# Reshaping a nanobody against a Nocardioides PKD domain-containing protein

The target is a PKD domain-containing protein from Nocardioides, possibly a single domain of it. The site is a patch of strands and loops, with hydrophobic side chains interspersed with polar and acidic ones.

Target sequence: MTRAFKDLTWPASTLVIQPPDGLTLVNFDTNFYTTSTSPITQTVTLVKQQVTIEATPSQYHWTFGDGETLTTTKPGAPYPKLTNTHDYLRIGTYAVSLATTYTGRYRVGDGGWQSIAETVTVEGTPQQLRVIEAQPKLVGY

Starting nanobody: DVQLVESGGGLVQPGGSLRLSCAASESVFVLGHMAWYRQGPGEQRELVAVISLSGKAAYADSVKGRFTISRDNAKNMVYLLMSNLRPEDTAVYYCNRLLAEPWGQGTQVTVSS

In silico complex, binder last:
């Protein structure tokens, strides 16, 4: 089961950044969360039996692109809760990404669930976040 | 398109106060950093104040200590409290998500004796 769990393709979590549109301010909090919080199942046929494999998000690995990272068990929350924020201290463009670690379990046919000892970590596609100063400018930097 | 409605402008004497309001038609729009801008006669639009999602604020030097930006998350409203107004504060005031378009009609503030 460990090989099947690791060999299957599991979806990357959806990274949501607030404010939207890839823009935030130096020294202002930027919020990060995911809606990808539910267990996901896949069914494969092995040796004439259906095997159901369930992957459950267990950890979220946030990379902010400025050298800072964070690992959480919770997915963050959208506004107004703002539970998972990060402040950027310098102007620039940063690649922000979310990797998700899944735990797994399986069952054969209608049998009971069995835990899978190993985990799978799925890297998400980076999003670009531009960080600017709150200064009135007619031309960009 | 998201609709922005600025209100609360008017004619006021120097030293007076006004409270501007900004209503957004959709809550998604106000999920960003929100800002007040102003444009005086023959001038370019300038940033006056900005407020983060969590309520952190920053101000242009020309209004610092006199103006206060705030937001009411439950009502999808952003406010600008202007105190100790001066003739140079005369402008059309606009709200928007930071660096976003489109612009609303704005609200005229005129400070004159």
């Amino acid at each position: 089961m460990t090989r099947a769990f690791k060999d299957l393709t599991w979806p990357a979590s959806t990274l949501v950044i607030q404010p939207p549109d890839g823009l935030t301010l130096v020294n202002f909090d930027t919020n990060f969360y995911t809606t990808s919080t539910s267990p996901i199942t896949q069914t494969v046929t092995l040796v004439k039996q259906q095997v159901t494999i369930e992957a459950t998000p267990s950890q979220y690995h946030w990379t902010f692109g400025d050298g800072e990272t964070l690992t959480t068990t919770k997915p963050g929350a959208p506004y107004p809760k703002l539970t998972n924020t990060h402040d950027y201290l310098r102007i620039g463009t940063y690649a922000v990404s979310l990797a998700t670690t899944y735990t797994g379990r399986y069952r054969v046919g209608d049998g009971g669930w069995q835990s899978i000892a190993e985990t799978v970590t799925v890297e998400g596609t980076p999003q670009q976040l531009r960080v600017i100063e709150a200064q009135p400018k007619l031309v960009g930097y | 398109d998201v609709q922005l409605v600025e209100s609360g402008g008017g004619l006021v004497q120097p030293g007076g106060s006004l409270r501007l309001s900004c209503a957004a038609s959709e809550s998604v729009f106000v999920l960003g950093h929100m800002a007040w801008y102003r444009q005086g006669p023959g001038e370019q639009r300038e940033l006056v104040a900005v407020i983060s999602l969590s309520g952190k604020a920053a101000y242009a030097d020309s209004v610092k200590g006199r103006f206060t930006i705030s937001r009411d998350n439950a009502k999808n409203m952003v406010y600008l409290l202007m105190s100790n107004l001066r003739p140079e504060d005369t402008a059309v005031y606009y709200c928007n998500r930071l660096l976003a378009e489109p612009w609303g009609q704005g609200t005229q503030v005129t400070v004159s004796s």

Residues are numbered sequentially along each chain, not by an antibody scheme. All structures and binding outcomes here are computed; none is measured.

At the start, the nanobody's CDR1 sets Leu31 against target Tyr79, and its His33 hydrogen-bonds to target Thr24. CDR2 covers target Phe28, while CDR3 meets target Leu23, Leu25 and Ile132 and pairs its Arg97 with target Asp21. Every swap is made in the nanobody, and each round is compared with the working design, the best one so far.

## Round 1: L31A

With L31A in CDR1, predicted affinity increases. Alanine rests on target Tyr79 as leucine did, and binder Arg97 gains a contact with target Pro20. A methyl group seems sufficient here, and shedding bulk may let the loops settle closer. Ala31 enters the working design.

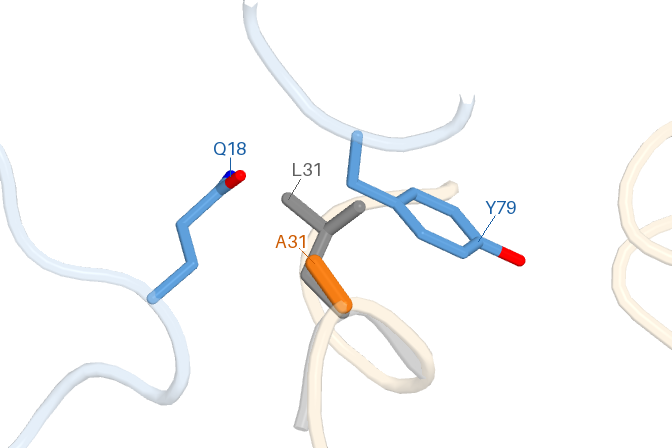
L31A beside target Gln18 and Tyr79, with the old side chain gray, the new one orange and target residues blue. In every panel, a dashed line is a polar contact in that particular model; only those that persist from model to model count as bonds in the text.

## Round 2: A31G and L53F

Pairing A31G with L53F in CDR2 makes predicted binding much weaker. Without the methyl, position 31 only grazes target Tyr79. Phe53 keeps leucine's target partners, Gln18, Tyr79 and Leu82, and adds Pro19, Asp29, Thr30 and Asn31. Lost packing or a crowded ring could be responsible, and neither swap is kept.

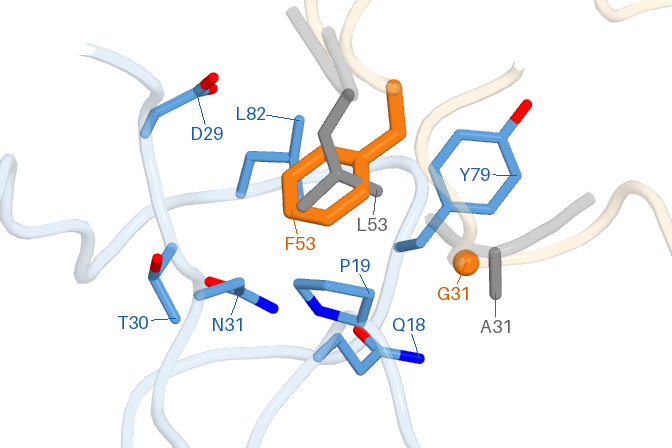
A31G and L53F, with target residues including Gln18, Asn31, Tyr79 and Leu82.

## Round 3: H33N and L99E

H33N in CDR1 and L99E in CDR3 leave predicted affinity about the same. Asn33 still touches target Leu25 but gives up Pro19, Phe28 and the hydrogen bond to Thr24. Glu99 holds target Leu23 and loses Leu138. The contacts do not explain why these losses cost so little. The working design stands.

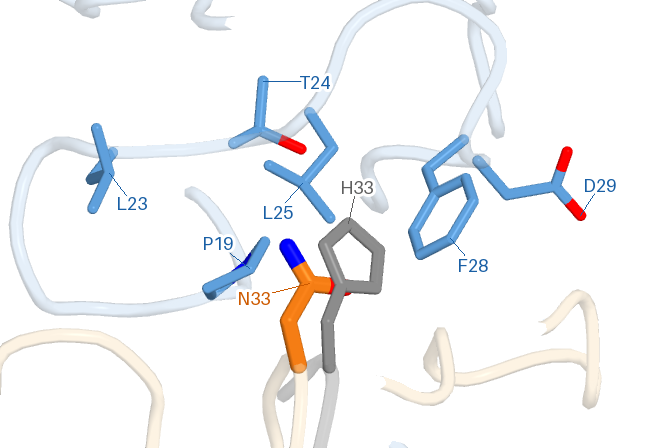
H33N, with target residues including Pro19, Thr24, Leu25 and Phe28.

## Round 4: Y59G and L98I

With Y59G in CDR2 and L98I in CDR3, the nanobody is predicted to bind better. Tyr59 had no stable partner on the target, whereas Gly59 forms a main-chain hydrogen bond with the backbone of target Val139, and binder Ala57 now meets target Tyr141. Ile98 sits on target Leu25 as leucine did. Glycine's flexibility may let the backbones pair, though neither swap is tested alone. Both carry forward.

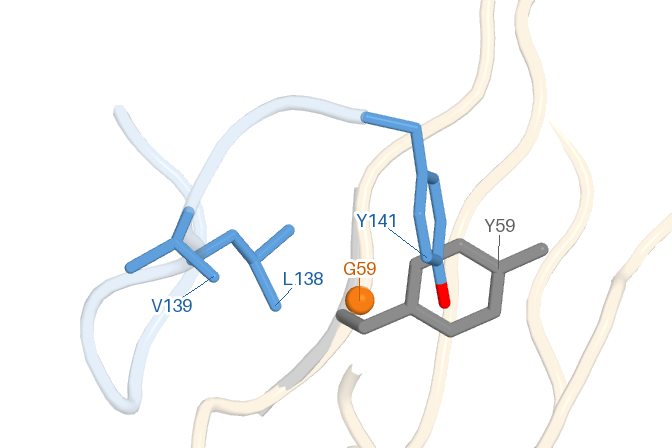
Y59G beside target Leu138, Val139 and Tyr141.

## Round 5: A31K

Predicted affinity decreases sharply with A31K. The lysine lies against target Pro20 instead of Tyr79, and the binder's framework Asn73 loses target Pro80. A long, charged chain apparently cannot occupy the methyl's place by the aromatic ring, so Ala31 stays.

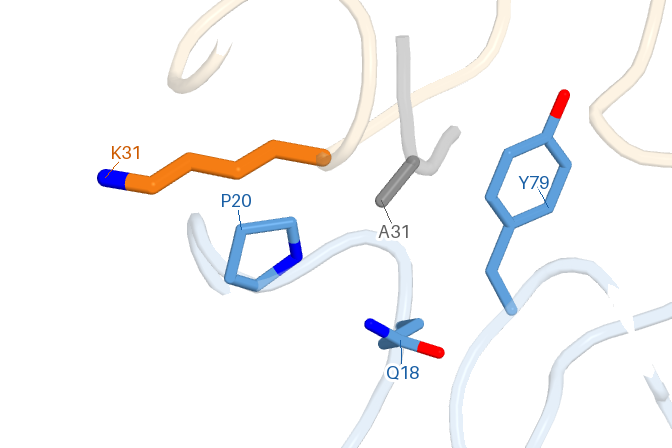
A31K with target Gln18, Pro20 and Tyr79.

## Round 6: I98R

I98R in CDR3 gives weaker predicted binding. Arginine keeps target Leu25 and reaches Ile132, but the nanobody shifts: its Leu47 and Val50 come off target Leu138, and Leu47 trades target Ala134 for Pro136. A charge may sit poorly among these hydrophobic strand residues. Ile98 is retained.

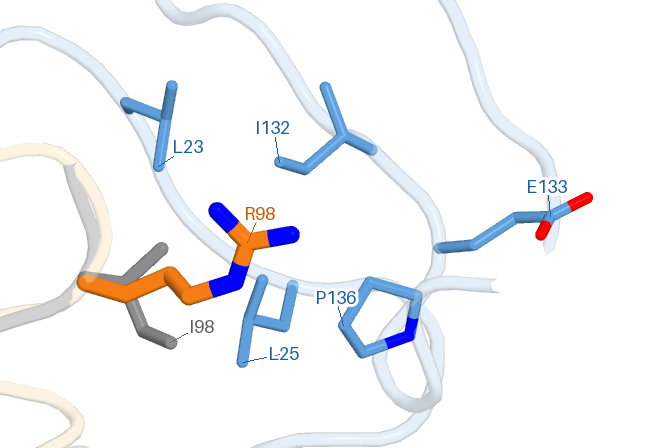
I98R, with target residues including Leu23, Leu25 and Ile132.

## Round 7: L53N and A58M

The CDR2 pair L53N and A58M is predicted to bind much worse. Asn53 retains target Leu82 but loses Gln18 and Tyr79, while Met58 extends from target Leu138 to Phe28 and Val139. Losing leucine's nonpolar surface is a plausible cost, although methionine's bulk may also matter. Both are dropped.

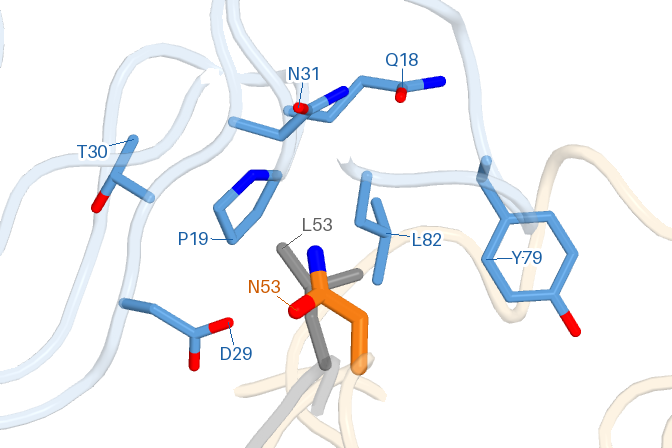
L53N, with target residues including Gln18, Tyr79 and Leu82.

## Round 8: L53S

L53S alone makes predicted binding far weaker. Serine touches target Tyr79 but no longer Gln18 or Leu82. Hydrogen bonds also disappear between binder His33 and target Asp29, and between binder Phe67 and target Tyr141. A small polar residue seems unable to fill leucine's space, and new contacts nearby do not compensate. Leu53 stays.

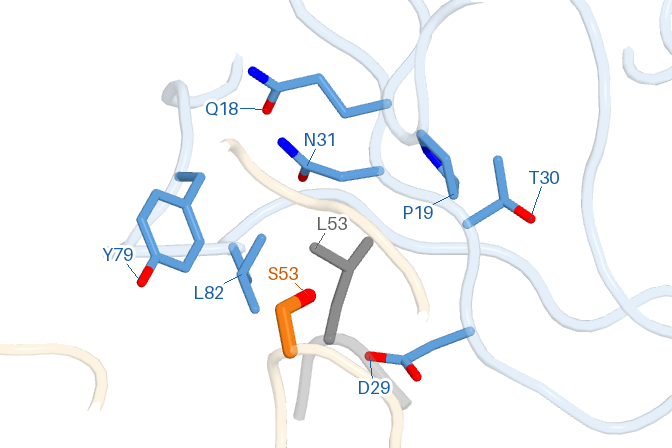
L53S, with target residues including Gln18, Asp29, Tyr79 and Leu82.

## Round 9: A31P

With A31P, predicted affinity decreases. Proline keeps target Tyr79 and adds Gln18, yet the nanobody moves. Its His33 loses the hydrogen bond to the backbone of target Asp29, and its Leu47 and Val50 leave target Leu138. Proline's rigid backbone may distort CDR1, and the swap is set aside.

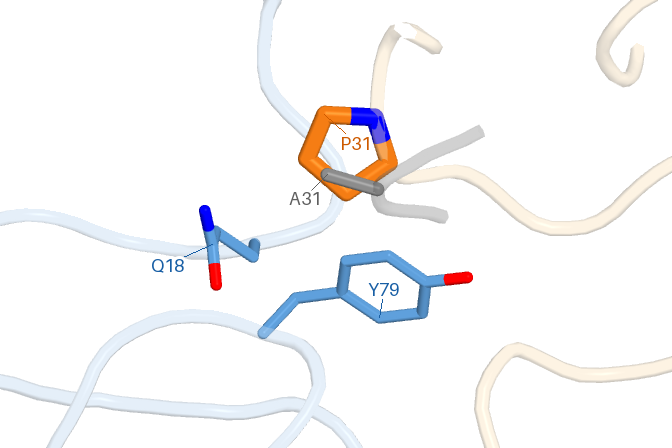
A31P beside target Gln18 and Tyr79.

## Round 10: A31Y and A58V

A31Y together with A58V brings a large decrease in predicted affinity. Tyr31 meets target Gln18 and Pro20 in place of Tyr79, and Val58 meets target Phe28 in place of Leu138. Binder Gly59 and Ser52 lose their hydrogen bonds to target Val139 and Asp29, respectively. Added bulk at either position could be prying the interface apart, so both alanines remain.

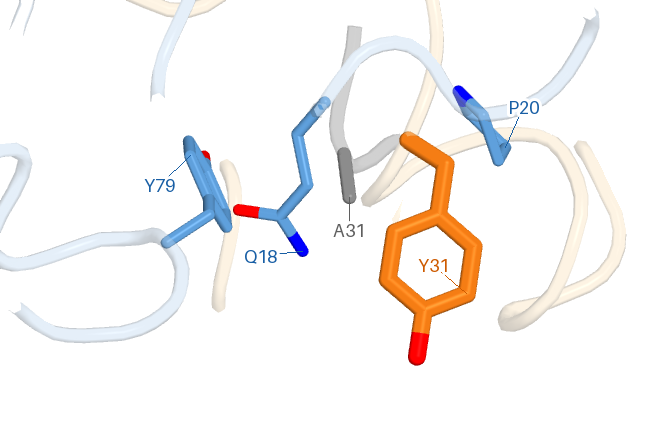
A31Y with target Gln18, Pro20 and Tyr79.

## Round 11: L53Y and K56R

L53Y and K56R, both in CDR2, make predicted binding much weaker. Tyr53 keeps leucine's partners. Arg56 preserves lysine's contacts with target Phe28 and the Asn27 backbone, and adds a salt bridge to target Asp87. However, the nanobody repositions, separating its Ala31, Val50 and Ala57 from target Tyr79, Leu138 and Tyr141, respectively. Those losses seem to outweigh the new charge pair, and the working design is unchanged.

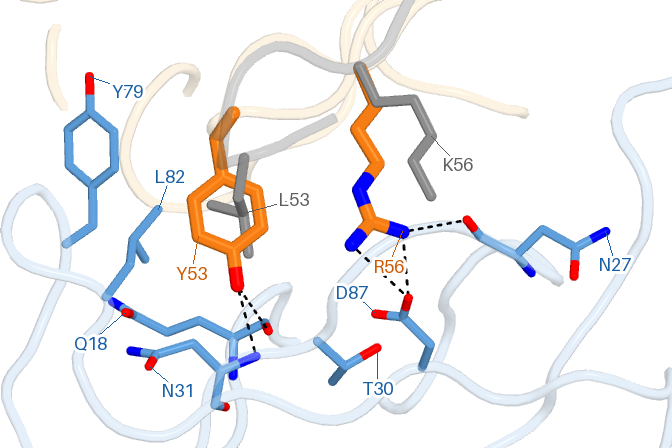
L53Y and K56R, with target residues including Asn27, Tyr79 and Asp87.

## Round 12: L53F

On its own, L53F is predicted to bind worse. The ring adds target Pro19 and Asn31 to leucine's contacts, while binder Asn73 loses target Pro80. Shape probably matters more here than extra surface, and leucine is kept. The larger drop in round 2 suggests that Gly31 also had a cost, though the background differed.

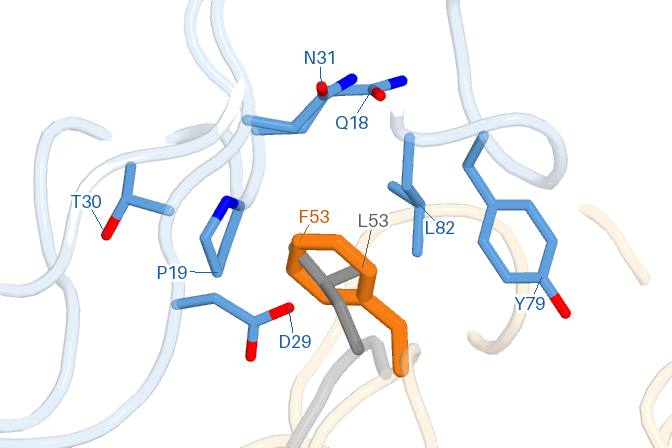
L53F, with target residues including Pro19, Asn31, Tyr79 and Leu82.

## Round 13: K56N and I98R

Combining K56N with I98R decreases predicted affinity steeply. Lys56 had engaged target Asn27 and Phe28, and Ile98 target Leu25, but the variant cannot be placed reliably, so its contacts offer no explanation. Since I98R alone cost less, shortening position 56 probably adds to the damage. Neither swap is adopted.

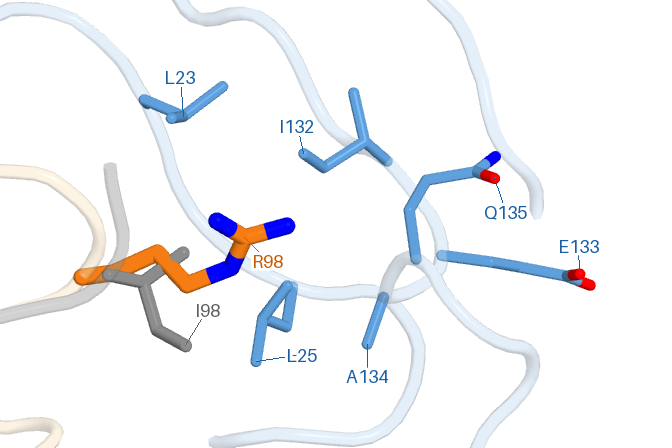
I98R, with target residues including Leu25, Ile132 and Ala134.

## Round 14: G32R

G32R in CDR1 makes predicted binding much stronger. Glycine only brushed target Pro19, whereas arginine lies along Pro20 and forms a salt bridge with Asp21. The gain likely comes from matching an aliphatic stem to the proline and a positive tip to the carboxylate.

Neighboring contacts rearrange: binder Ala31 gains target Gln18, binder Leu53 trades target Tyr79 for Asp29, and binder His33 releases target Phe28 and Asp29. Arg32 joins the working design.

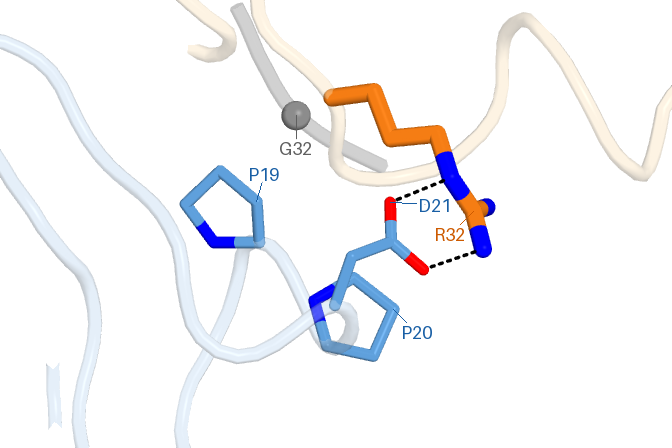
G32R beside target Pro19, Pro20 and Asp21.

## Round 15: A58L

Predicted affinity is essentially unchanged by A58L. Alanine touches target Phe28 and Leu138, while leucine touches only Phe28, and binder Ser52 loses its hydrogen bond to target Asp29. The extra bulk seems tolerated but unrewarded, so Ala58 stays.

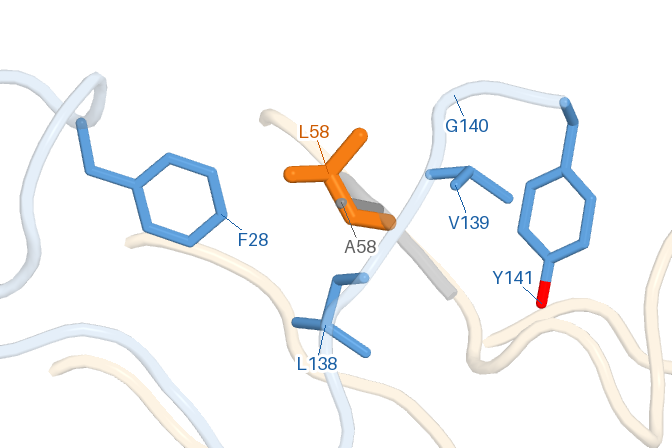
A58L, with target residues including Phe28, Leu138 and Val139.

## Round 16: S52G

With S52G in CDR2, the nanobody is predicted to bind about as well as before. Glycine scarcely reaches target Phe28 and lacks serine's hydrogen bond to Asp29, which also loses contact with binder Leu53. That bond may contribute little, perhaps because water can replace it. Ser52 is retained.

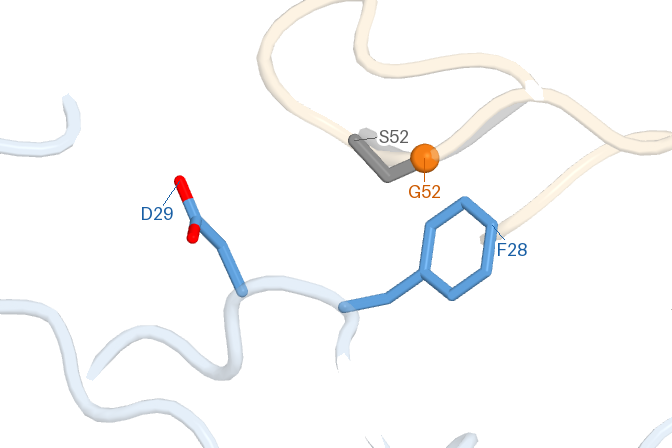
S52G beside target Phe28 and Asp29.

## The final design

The best design is the one from round 14, carrying L31A, G32R, Y59G and L98I. It is predicted to bind far better than the starting nanobody, and its interface is modelled with confidence.

Final sequence: DVQLVESGGGLVQPGGSLRLSCAASESVFVARHMAWYRQGPGEQRELVAVISLSGKAAGADSVKGRFTISRDNAKNMVYLLMSNLRPEDTAVYYCNRILAEPWGQGTQVTVSS

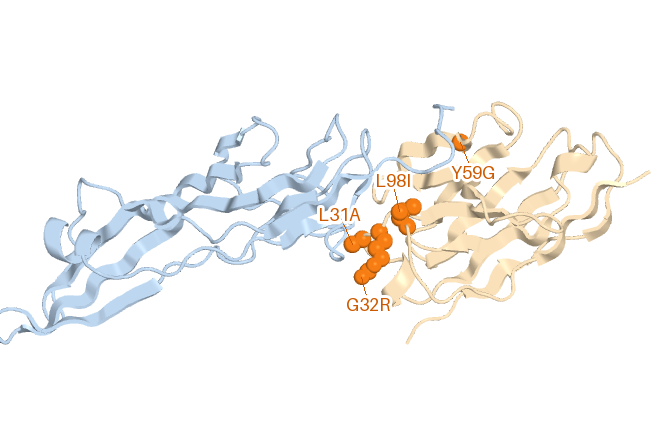
The final complex, with the target pale blue, the nanobody pale orange and the side chains that differ from the start as orange spheres.

## What this target wants

In CDR1, the predictions favor alanine at 31 against target Tyr79, and arginine at 32 reaching over target Pro20 to Asp21, which binder Arg97 also engages. In CDR2, they favor a medium-sized aliphatic residue, leucine, at 53 by target Gln18 and Leu82. Gly59, bonded to the backbone of target Val139, and Ile98, on target Leu25, are favored as a pair. Binder Leu47, Val50 and Ala58 cover the hydrophobic surface around target Phe28 and Leu138.

The predictions disfavor lysine or proline at 31, serine or phenylalanine at 53, and arginine at 98. Glycine or tyrosine at 31, asparagine or tyrosine at 53, and replacements for Lys56 also fare poorly, though each is tested only in a pair. Gly52, Leu58 and the Asn33 and Glu99 combination are tolerated without benefit. Added contacts, even a salt bridge, are not favored when they come with a shift of the nanobody on its site.